The target is a DUF4936 domain-containing protein from Pseudomonadota.

Target sequence: MLHYYIYYRVHSDDPETEQLIRGMQVRLGCRSGQYGNLVKRRDDPLTWMEIYEHVSDSATFEQQLARAVAEFDVEMFINGSRVTECFSGELAPTAHCRA

Starting nanobody, numbered sequentially along the chain: EVQLLESGGGLVQPGGSLRLSCAASGFTISNYILSWVRQAPGKGPEWVSGISSKSGTTYYADSVKGRFTISRDNSKNTLYLQMNSLRAEDTAVYYCARYDLPGGGDVRIYRGQGTLVTVSS

Predicted starting complex, target first:
Amino acid sequence: MLHYYIYYRVHSDDPETEQLIRGMQVRLGCRSGQYGNLVKRRDDPLTWMEIYEHVSDSATFEQQLARAVAEFDVEMFINGSRVTECFSGELAPTAHCRA
Amino acid sequence: EVQLLESGGGLVQPGGSLRLSCAASGFTISNYILSWVRQAPGKGPEWVSGISSKSGTTYYADSVKGRFTISRDNSKNTLYLQMNSLRAEDTAVYYCARYDLPGGGDVRIYRGQGTLVTVSS
């Protein structure tokens, strides 16, 4: 299982930017079944992270993500580059401690 | 009827200048995010420049910063791209684009038919 964490700085933490990024994620979800999440860095609200968990076909997902990013002109809202980090492993809840 | 009509393309020498226009009808341009996107022969679309809806803040791809200027004239309902210091790699069909953000995760992007810019000696 692969998990994608994609972060960047946006020019502005504003509704237009967020609506466009989330709209891109909806389109990607409809095409790929990979519905992402969007979070913002607590100490720097201009740093945003897209999260896509449980990706099984990385080549197809990466191609579909690149297509969606290009179609939505996401570069317009980003100051700098998108940084992609991909991790392998199981994302399962940590076992609860026993009393 | 919503229309975006690009004009001002043509043949120009390297180092030359052109001004592209995008005449909009059926909507008020100041209410929308607008951009210029270009597509070179045999390549995919490349975002060039954009302008935010309310603030009018302008943004540029690194490849055109310092050479291109996006602007709008709300009284003429027209978007412009002033292109200076043109290079062969700027050769492309240039489209203007309108971004609809109706909410609920819906995003719709409208583009015109484009205007061809050829930079060649």
């Amino acid at each position: 299982m692969l998990h994608y964490y994609i972060y960047y700085r946006v020019h502005s933490d504003d509704p237009e930017t967020e609506q466009l990024i989330r709209g891109m994620q909806v389109r990607l979800g409809c095409r790929s079944g990979q519905y992402g999440n969007l979070v913002k860095r607590r100490d720097d609200p201009l740093t945003w992270m897209e999260i896509y968990e449980h990706v099984s076909d990385s080549a197809t997902f990466e191609q579909q993500l690149a297509r969606a990013v290009a179609e939505f002109d996401v570069e317009m809202f980003i100051n700098g580059s998108r940084v992609t980090e991909c991790f392998s492993g199981e994302l399962a809840p940590t076992a609860h401690c026993r009393a | 009827e919503v229309q975006l009509l690009e004009s001002g393309g043509g043949l120009v020498q390297p180092g030359g200048s052109l001004r592209l226009s995008c005449a909009a009808s059926g909507f008020t341009i100041s209410n929308y995010i607008l951009s210029w996107v270009r597509q070179a022969p045999g390549k995919g679309p490349e975002w060039v420049s954009g302008i935010s809806s309310k603030s009018g803040t302008t943004y540029y791809a690194d490849s055109v910063k310092g050479r291109f200027t996006i602007s709008r004239d709300n009284s003429k309902n027209t978007l412009y791209l002033q292109m200076n210091s043109l290079r062969a790699e700027d050769t492309a069909v240039y489209y203007c684009a309108r971004y609809d953000l109706p909410g609920g995760g819906d995003v719709r992007i409208y583009r015109g038919q484009g205007t061809l810019v050829t930079v060649s000696s």

All effects described here are computed from the interfaces of predicted structures, and neither structures nor outcomes are measured.

The first trial changes Lys54 to Arg in the binder's CDR2, and the mutation is predicted to be neutral. Neither side chain keeps a stable contact with the target, so exchanging one positive residue for another probably leaves the interface much as it was. The starting design remains the reference, the best design so far, against which the next trial is compared.

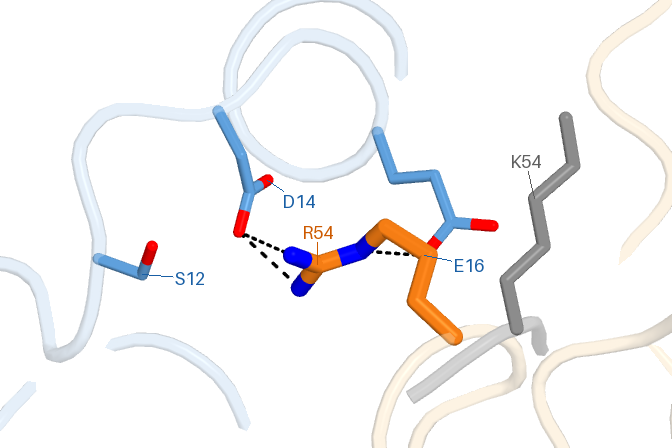
Binder Lys54 to Arg, with the old side chain in gray, the new one in orange, and target Ser12, Asp14 and Glu16 in blue. These views use one predicted model apiece and draw its polar contacts as dashes; the text follows the consensus of the predictions, so the two can differ.

In CDR3, mutating Leu101 to Met gives a predicted gain. Leucine rests against target Glu16 and Gln19, and methionine keeps these contacts while also reaching Leu20 on the same helix. Its longer, unbranched side chain seems better able to follow the helix surface to this hydrophobic residue. Met101 becomes part of the reference.

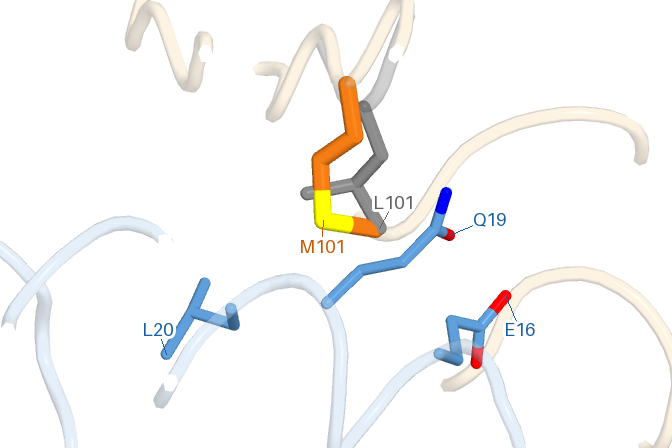
Binder Leu101 to Met, with target Glu16, Gln19 and Leu20.

Gly50 to Phe, in CDR2, comes out behind in the prediction. Glycine only grazes target Met76, whereas the ring lies against His11, Met76 and Phe77. However, binder Ile33 loses target Met76, and the framework residue Trp47 loses target Asp73 and Glu75. The ring apparently makes room for itself at the expense of its neighbors, and Gly50 is kept.

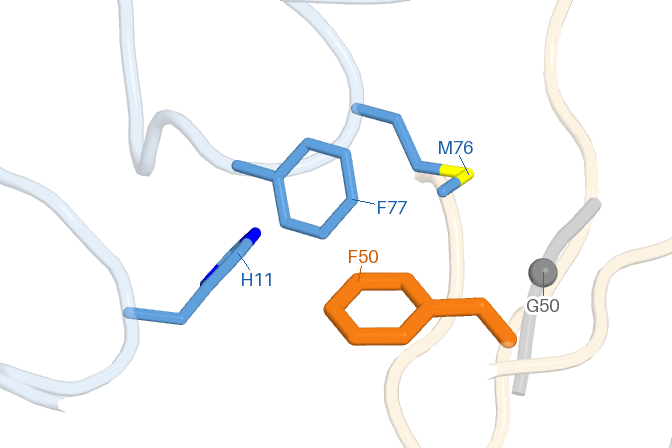
Binder Gly50 to Phe, with target His11, Met76 and Phe77.

The next trial takes Ile33 to Pro in CDR1, and the design ranks far lower. Isoleucine sits against target Glu16, Met76 and Phe77, while proline holds no lasting contact. The binder also shifts on the target, parting its Trp47 from target Asp73 and Glu75 and its Met101 from target Glu16. The loss of hydrophobic reach and proline's constraint on the backbone may both contribute.

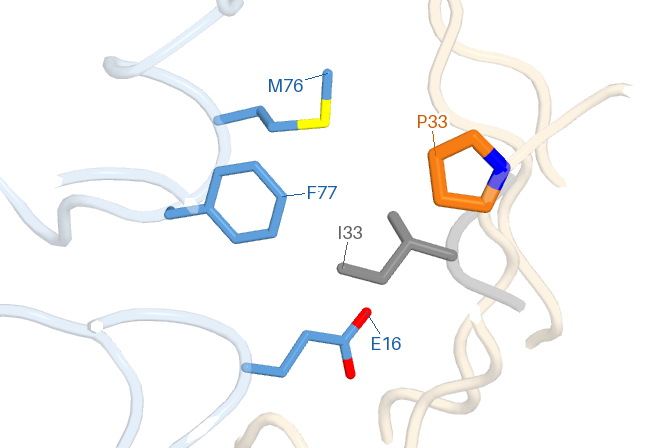
Binder Ile33 to Pro, with target Glu16, Met76 and Phe77.

Changing Ser53 to Ile in CDR2 is computed to be strongly unfavorable. In the reference, the serine is hydrogen-bonded to target Glu16 through both backbone and side chain. The variant cannot be placed reliably on the target, so its contacts are unknown. Replacing a small hydroxyl with a branched hydrocarbon beside a carboxylate is a plausible cause, though only a tentative one.

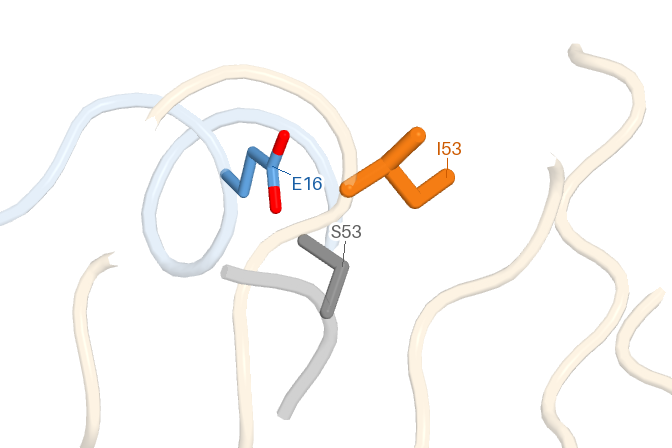
Binder Ser53 to Ile, with target Glu16.

At the adjacent CDR2 position, Ser52 to Arg comes out ahead in the prediction. Serine only brushes target Glu16, but arginine forms salt bridges with Asp14 and Glu16, donates a hydrogen bond to Thr17 and lies against Phe77. Its length and positive charge appear well matched to this acidic patch. Elsewhere, binder Tyr59 trades target Met76 for Phe77, and binder Tyr99 leaves target Leu20. The reference now carries both Arg52 and Met101.

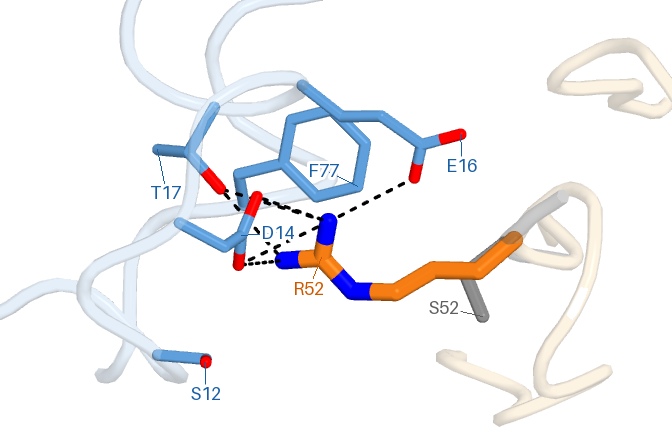
Binder Ser52 to Arg, with target Ser12, Asp14, Glu16, Thr17 and Phe77.

Ser35 to Tyr, in CDR1, brings a large predicted loss. Serine makes only glancing contact with target Asp73 and Met76, while tyrosine hydrogen-bonds to the former and presses against the latter. Binder Trp47, however, loses target Asp73, and binder Tyr99 gives up its hydrogen bond to that residue, bonding instead to the backbone of target Phe72. The bulky ring probably disrupts an arrangement worth more than the contacts it adds.

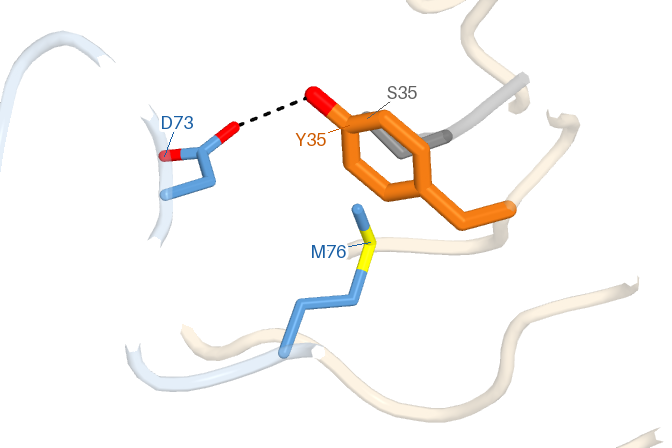
Binder Ser35 to Tyr, with target Asp73 and Met76.

Mutating Tyr59 to Ser in CDR2 is predicted to be harmful. The tyrosine lies against target His11 and Phe77, and serine replaces this packing with a hydrogen bond to the backbone of target Met76. That polar contact seems insufficient to make up for the broad surface of the ring.

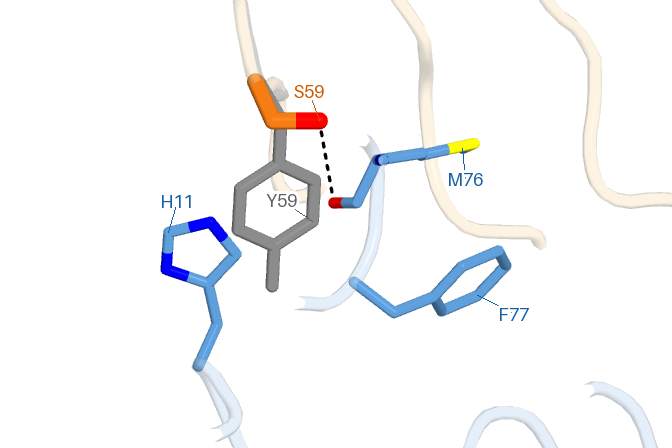
Binder Tyr59 to Ser, with target His11, Met76 and Phe77.

With Arg52 changed to Leu in CDR2, the design ranks far below the reference. Leucine retains contact with target Phe77 but cannot form the salt bridges to Asp14 and Glu16 or the hydrogen bond to Thr17. Binder Trp47 and Tyr59 also lose some packing. This suggests that the value of arginine lies largely in its charged end, and that a purely hydrophobic group is a poor neighbor for these carboxylates.

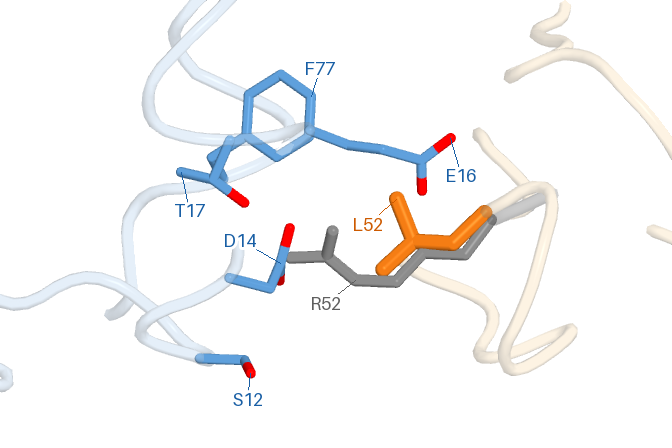
Binder Arg52 to Leu, with target Ser12, Asp14, Glu16, Thr17 and Phe77.

Back in CDR1, Ser35 to Asp is computed to be highly unfavorable. Where the neutral serine sits lightly against target Asp73 and Met76, aspartate places a negative charge close to that of Asp73. Repulsion probably contributes, although the result with tyrosine shows that this position is sensitive to more than charge. Nearby packing changes as well, with binder Tyr99 moving from target Met76 to Leu20.

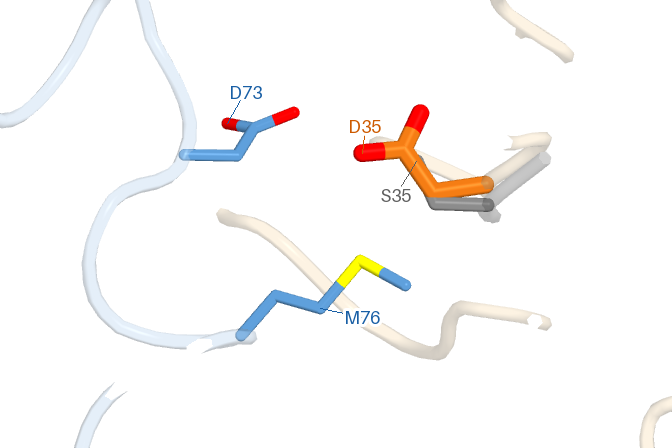
Binder Ser35 to Asp, with target Asp73 and Met76.

Arg52 to Tyr, in CDR2, results in a predicted loss. The ring settles against target His11, Met76 and Phe77, but arginine's polar interactions with target Asp14, Glu16 and Thr17 disappear. The wider packing may explain why the penalty is milder than with leucine, yet it does not appear to replace the pairing of opposite charges.

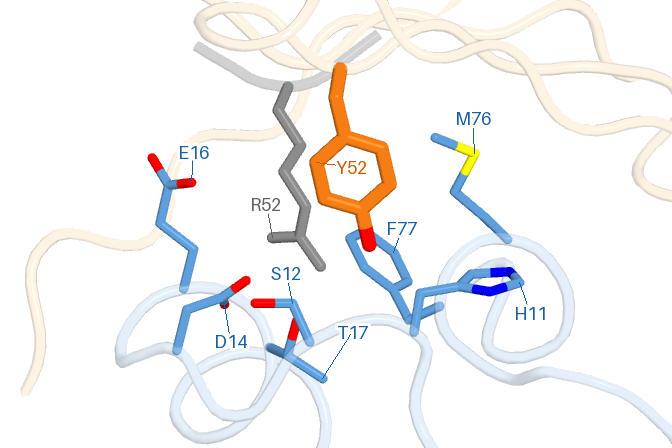
Binder Arg52 to Tyr, with target His11, Asp14, Glu16, Thr17, Met76 and Phe77.

In CDR3, the mutation of Gly105 to Val ranks lower than the reference. Glycine skims target Gly23 and Val26, while valine makes fuller contact with Arg22 and Val26. Binder Gly103 and Asp106 gain backbone hydrogen bonds to target Gln19, but binder Val107 loses target Gly23, and binder Tyr59 and Tyr99 also lose packing. These mixed changes do not clearly explain the outcome, though the loop may need the flexibility of glycine.

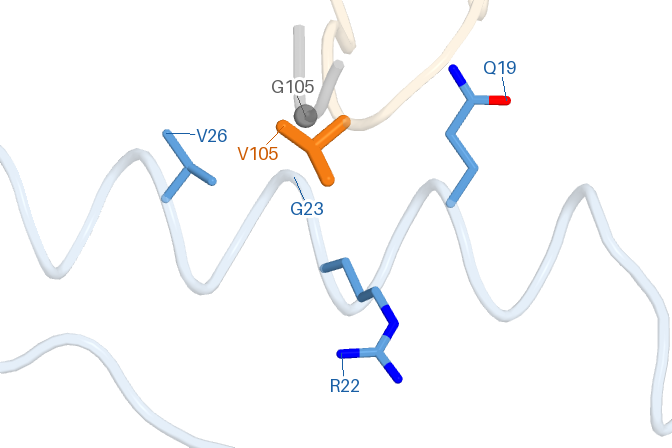
Binder Gly105 to Val, with target Gln19, Arg22, Gly23 and Val26.

Changing Ser35 to Asn in CDR1 leaves the design far behind in the prediction. Asparagine turns serine's light contact with target Asp73 into a hydrogen bond, but the surrounding packing is redistributed, and binder Ile109 loses target Phe72. Since an aromatic, an acidic and a neutral amide side chain all fare badly here, the simplest inference is that the site has little room for anything larger than serine.

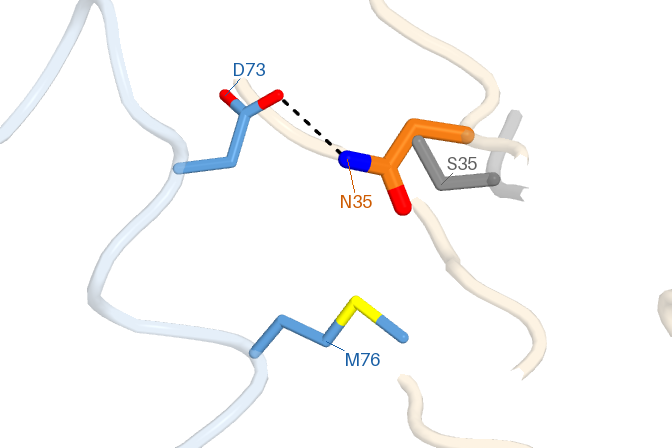
Binder Ser35 to Asn, with target Asp73 and Met76.

The CDR2 mutation Arg52 to Gly is predicted to be harmful. Removing the side chain abolishes the salt bridges to target Asp14 and Glu16 and the contacts with Thr17 and Phe77, leaving only a faint contact with Glu16. The penalty is smaller than with leucine, perhaps because glycine leaves the acidic patch open to water.

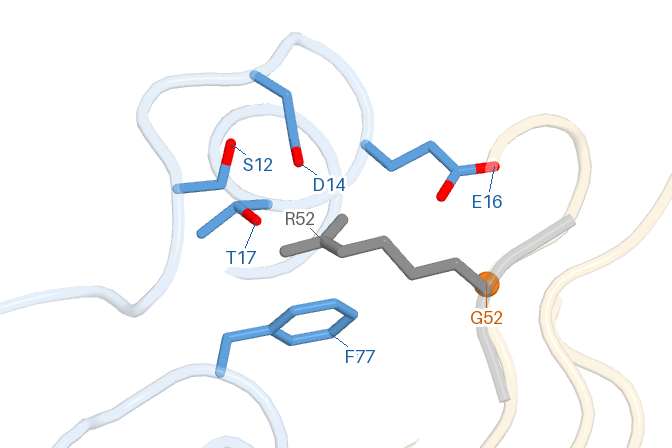
Binder Arg52 to Gly, with target Ser12, Asp14, Glu16, Thr17 and Phe77.

For Ile109 to His in CDR3, the predicted loss is large. Isoleucine rests on target Phe72. Histidine keeps that contact and adds both packing against target Glu71 and a hydrogen bond to its backbone, while binder Met101 loses target Glu16. The contacts alone do not account for so large an effect. One possibility is that the polar imidazole covers the phenyl ring less favorably than an aliphatic side chain does.

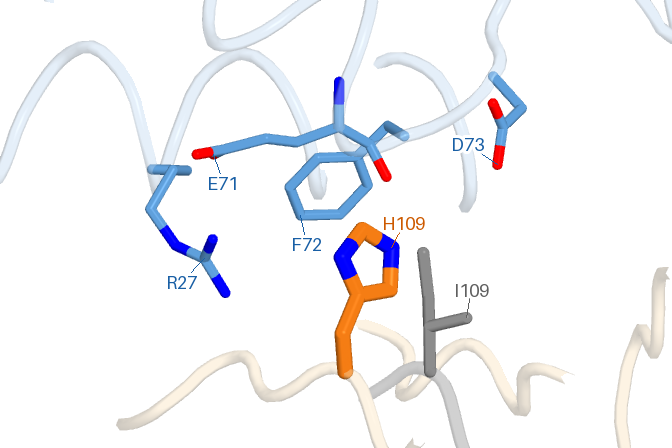
Binder Ile109 to His, with target Arg27, Glu71, Phe72 and Asp73.

Tyr59 to Leu, in CDR2, is computed to be unfavorable. Leucine preserves the contact with target His11 but lies against Met76 in place of Phe77. Together with the serine variant, this suggests that hydrophobic character is not enough, and that the position benefits from a ring able to span target His11 and Phe77.

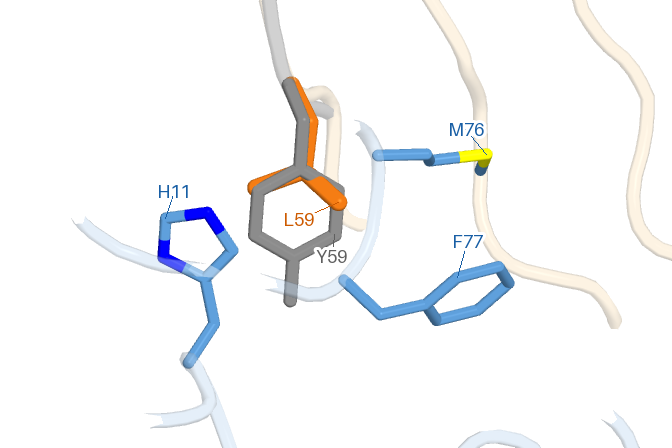
Binder Tyr59 to Leu, with target His11, Met76 and Phe77.

When Tyr99 is mutated to Met in CDR3, the design ranks much lower. Tyrosine hydrogen-bonds to target Asp73 and lies against both Asp73 and Met76, whereas methionine turns to target Leu20 and Phe77. Binder Ser35 picks up a hydrogen bond to target Asp73, but this apparently cannot substitute for the combined bonding and packing of the tyrosine.

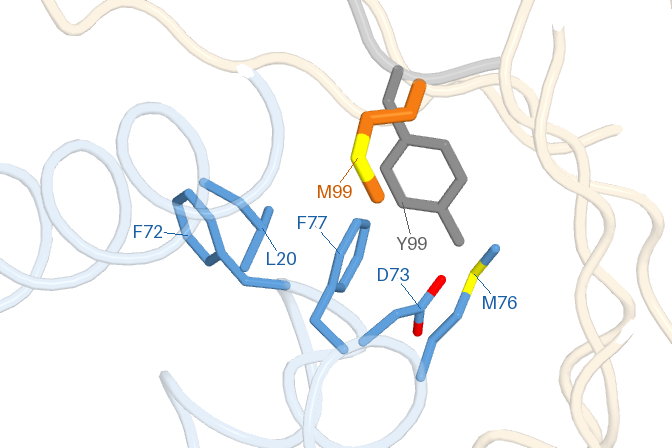
Binder Tyr99 to Met, with target Leu20, Phe72, Asp73, Met76 and Phe77.

At the same position, Tyr99 to His is predicted to be very harmful. Histidine still touches and hydrogen-bonds to target Asp73, so that bond alone is not sufficient. Like methionine, it contacts target Leu20 and gives up Met76, and in both variants binder Tyr59 moves from target Phe77 to Met76. The size and reach of tyrosine may be what allows it to engage target Asp73 and Met76 together.

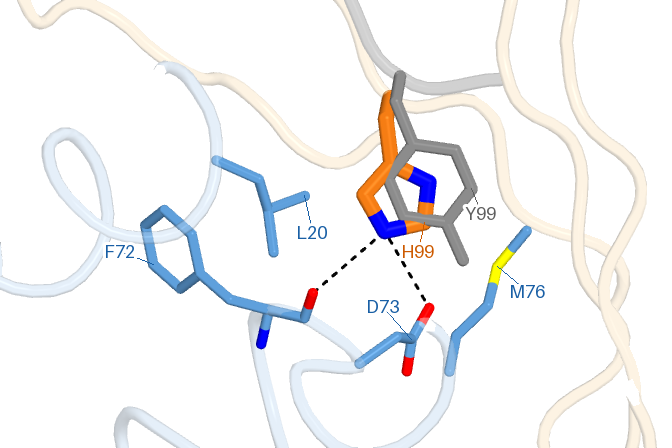
Binder Tyr99 to His, with target Leu20, Phe72, Asp73 and Met76.

The best design overall carries Ser52 to Arg and Leu101 to Met, with no other mutation retained. It ranks higher than the starting nanobody, and its interface is predicted with confidence.

Final sequence: EVQLLESGGGLVQPGGSLRLSCAASGFTISNYILSWVRQAPGKGPEWVSGIRSKSGTTYYADSVKGRFTISRDNSKNTLYLQMNSLRAEDTAVYYCARYDMPGGGDVRIYRGQGTLVTVSS

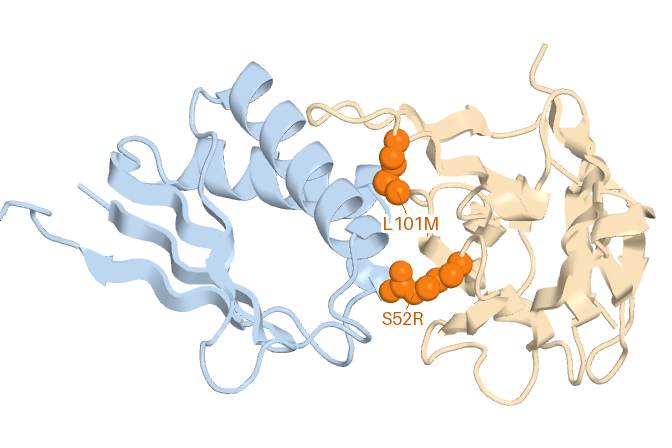
The final complex, with the target in pale blue, the binder in pale orange, and the side chains of binder Arg52 and Met101 as orange spheres.

Against this target, the predictions favor a binder that complements the acidic residues while covering the hydrophobic ones beside them. Target Asp14 and Glu16 are best met by a long, positive arginine at binder position 52, with a small hydrogen-bonding serine at 53. Along the target helix bearing Glu16, Gln19 and Leu20, a flexible methionine is preferred to leucine at binder position 101.

The target stretch from Phe72 to Phe77 is covered largely by aliphatic and aromatic binder side chains: Ile33, Trp47, Tyr59, Tyr99, Val107 and Ile109. Here the predictions favor keeping isoleucine at 33 and 109, a ring at 59 to span target His11 and Phe77, and tyrosine at 99 to engage target Asp73 and Met76. Binder Ser35, Gly50 and Gly105 appear best left small.

The predictions disfavor proline at binder position 33, a negative charge beside target Asp73, and purely hydrophobic replacements at binder positions 52 and 53. They also caution against judging a mutation by its own new contacts, since added packing or hydrogen bonds often accompany a predicted loss when neighboring residues lose theirs.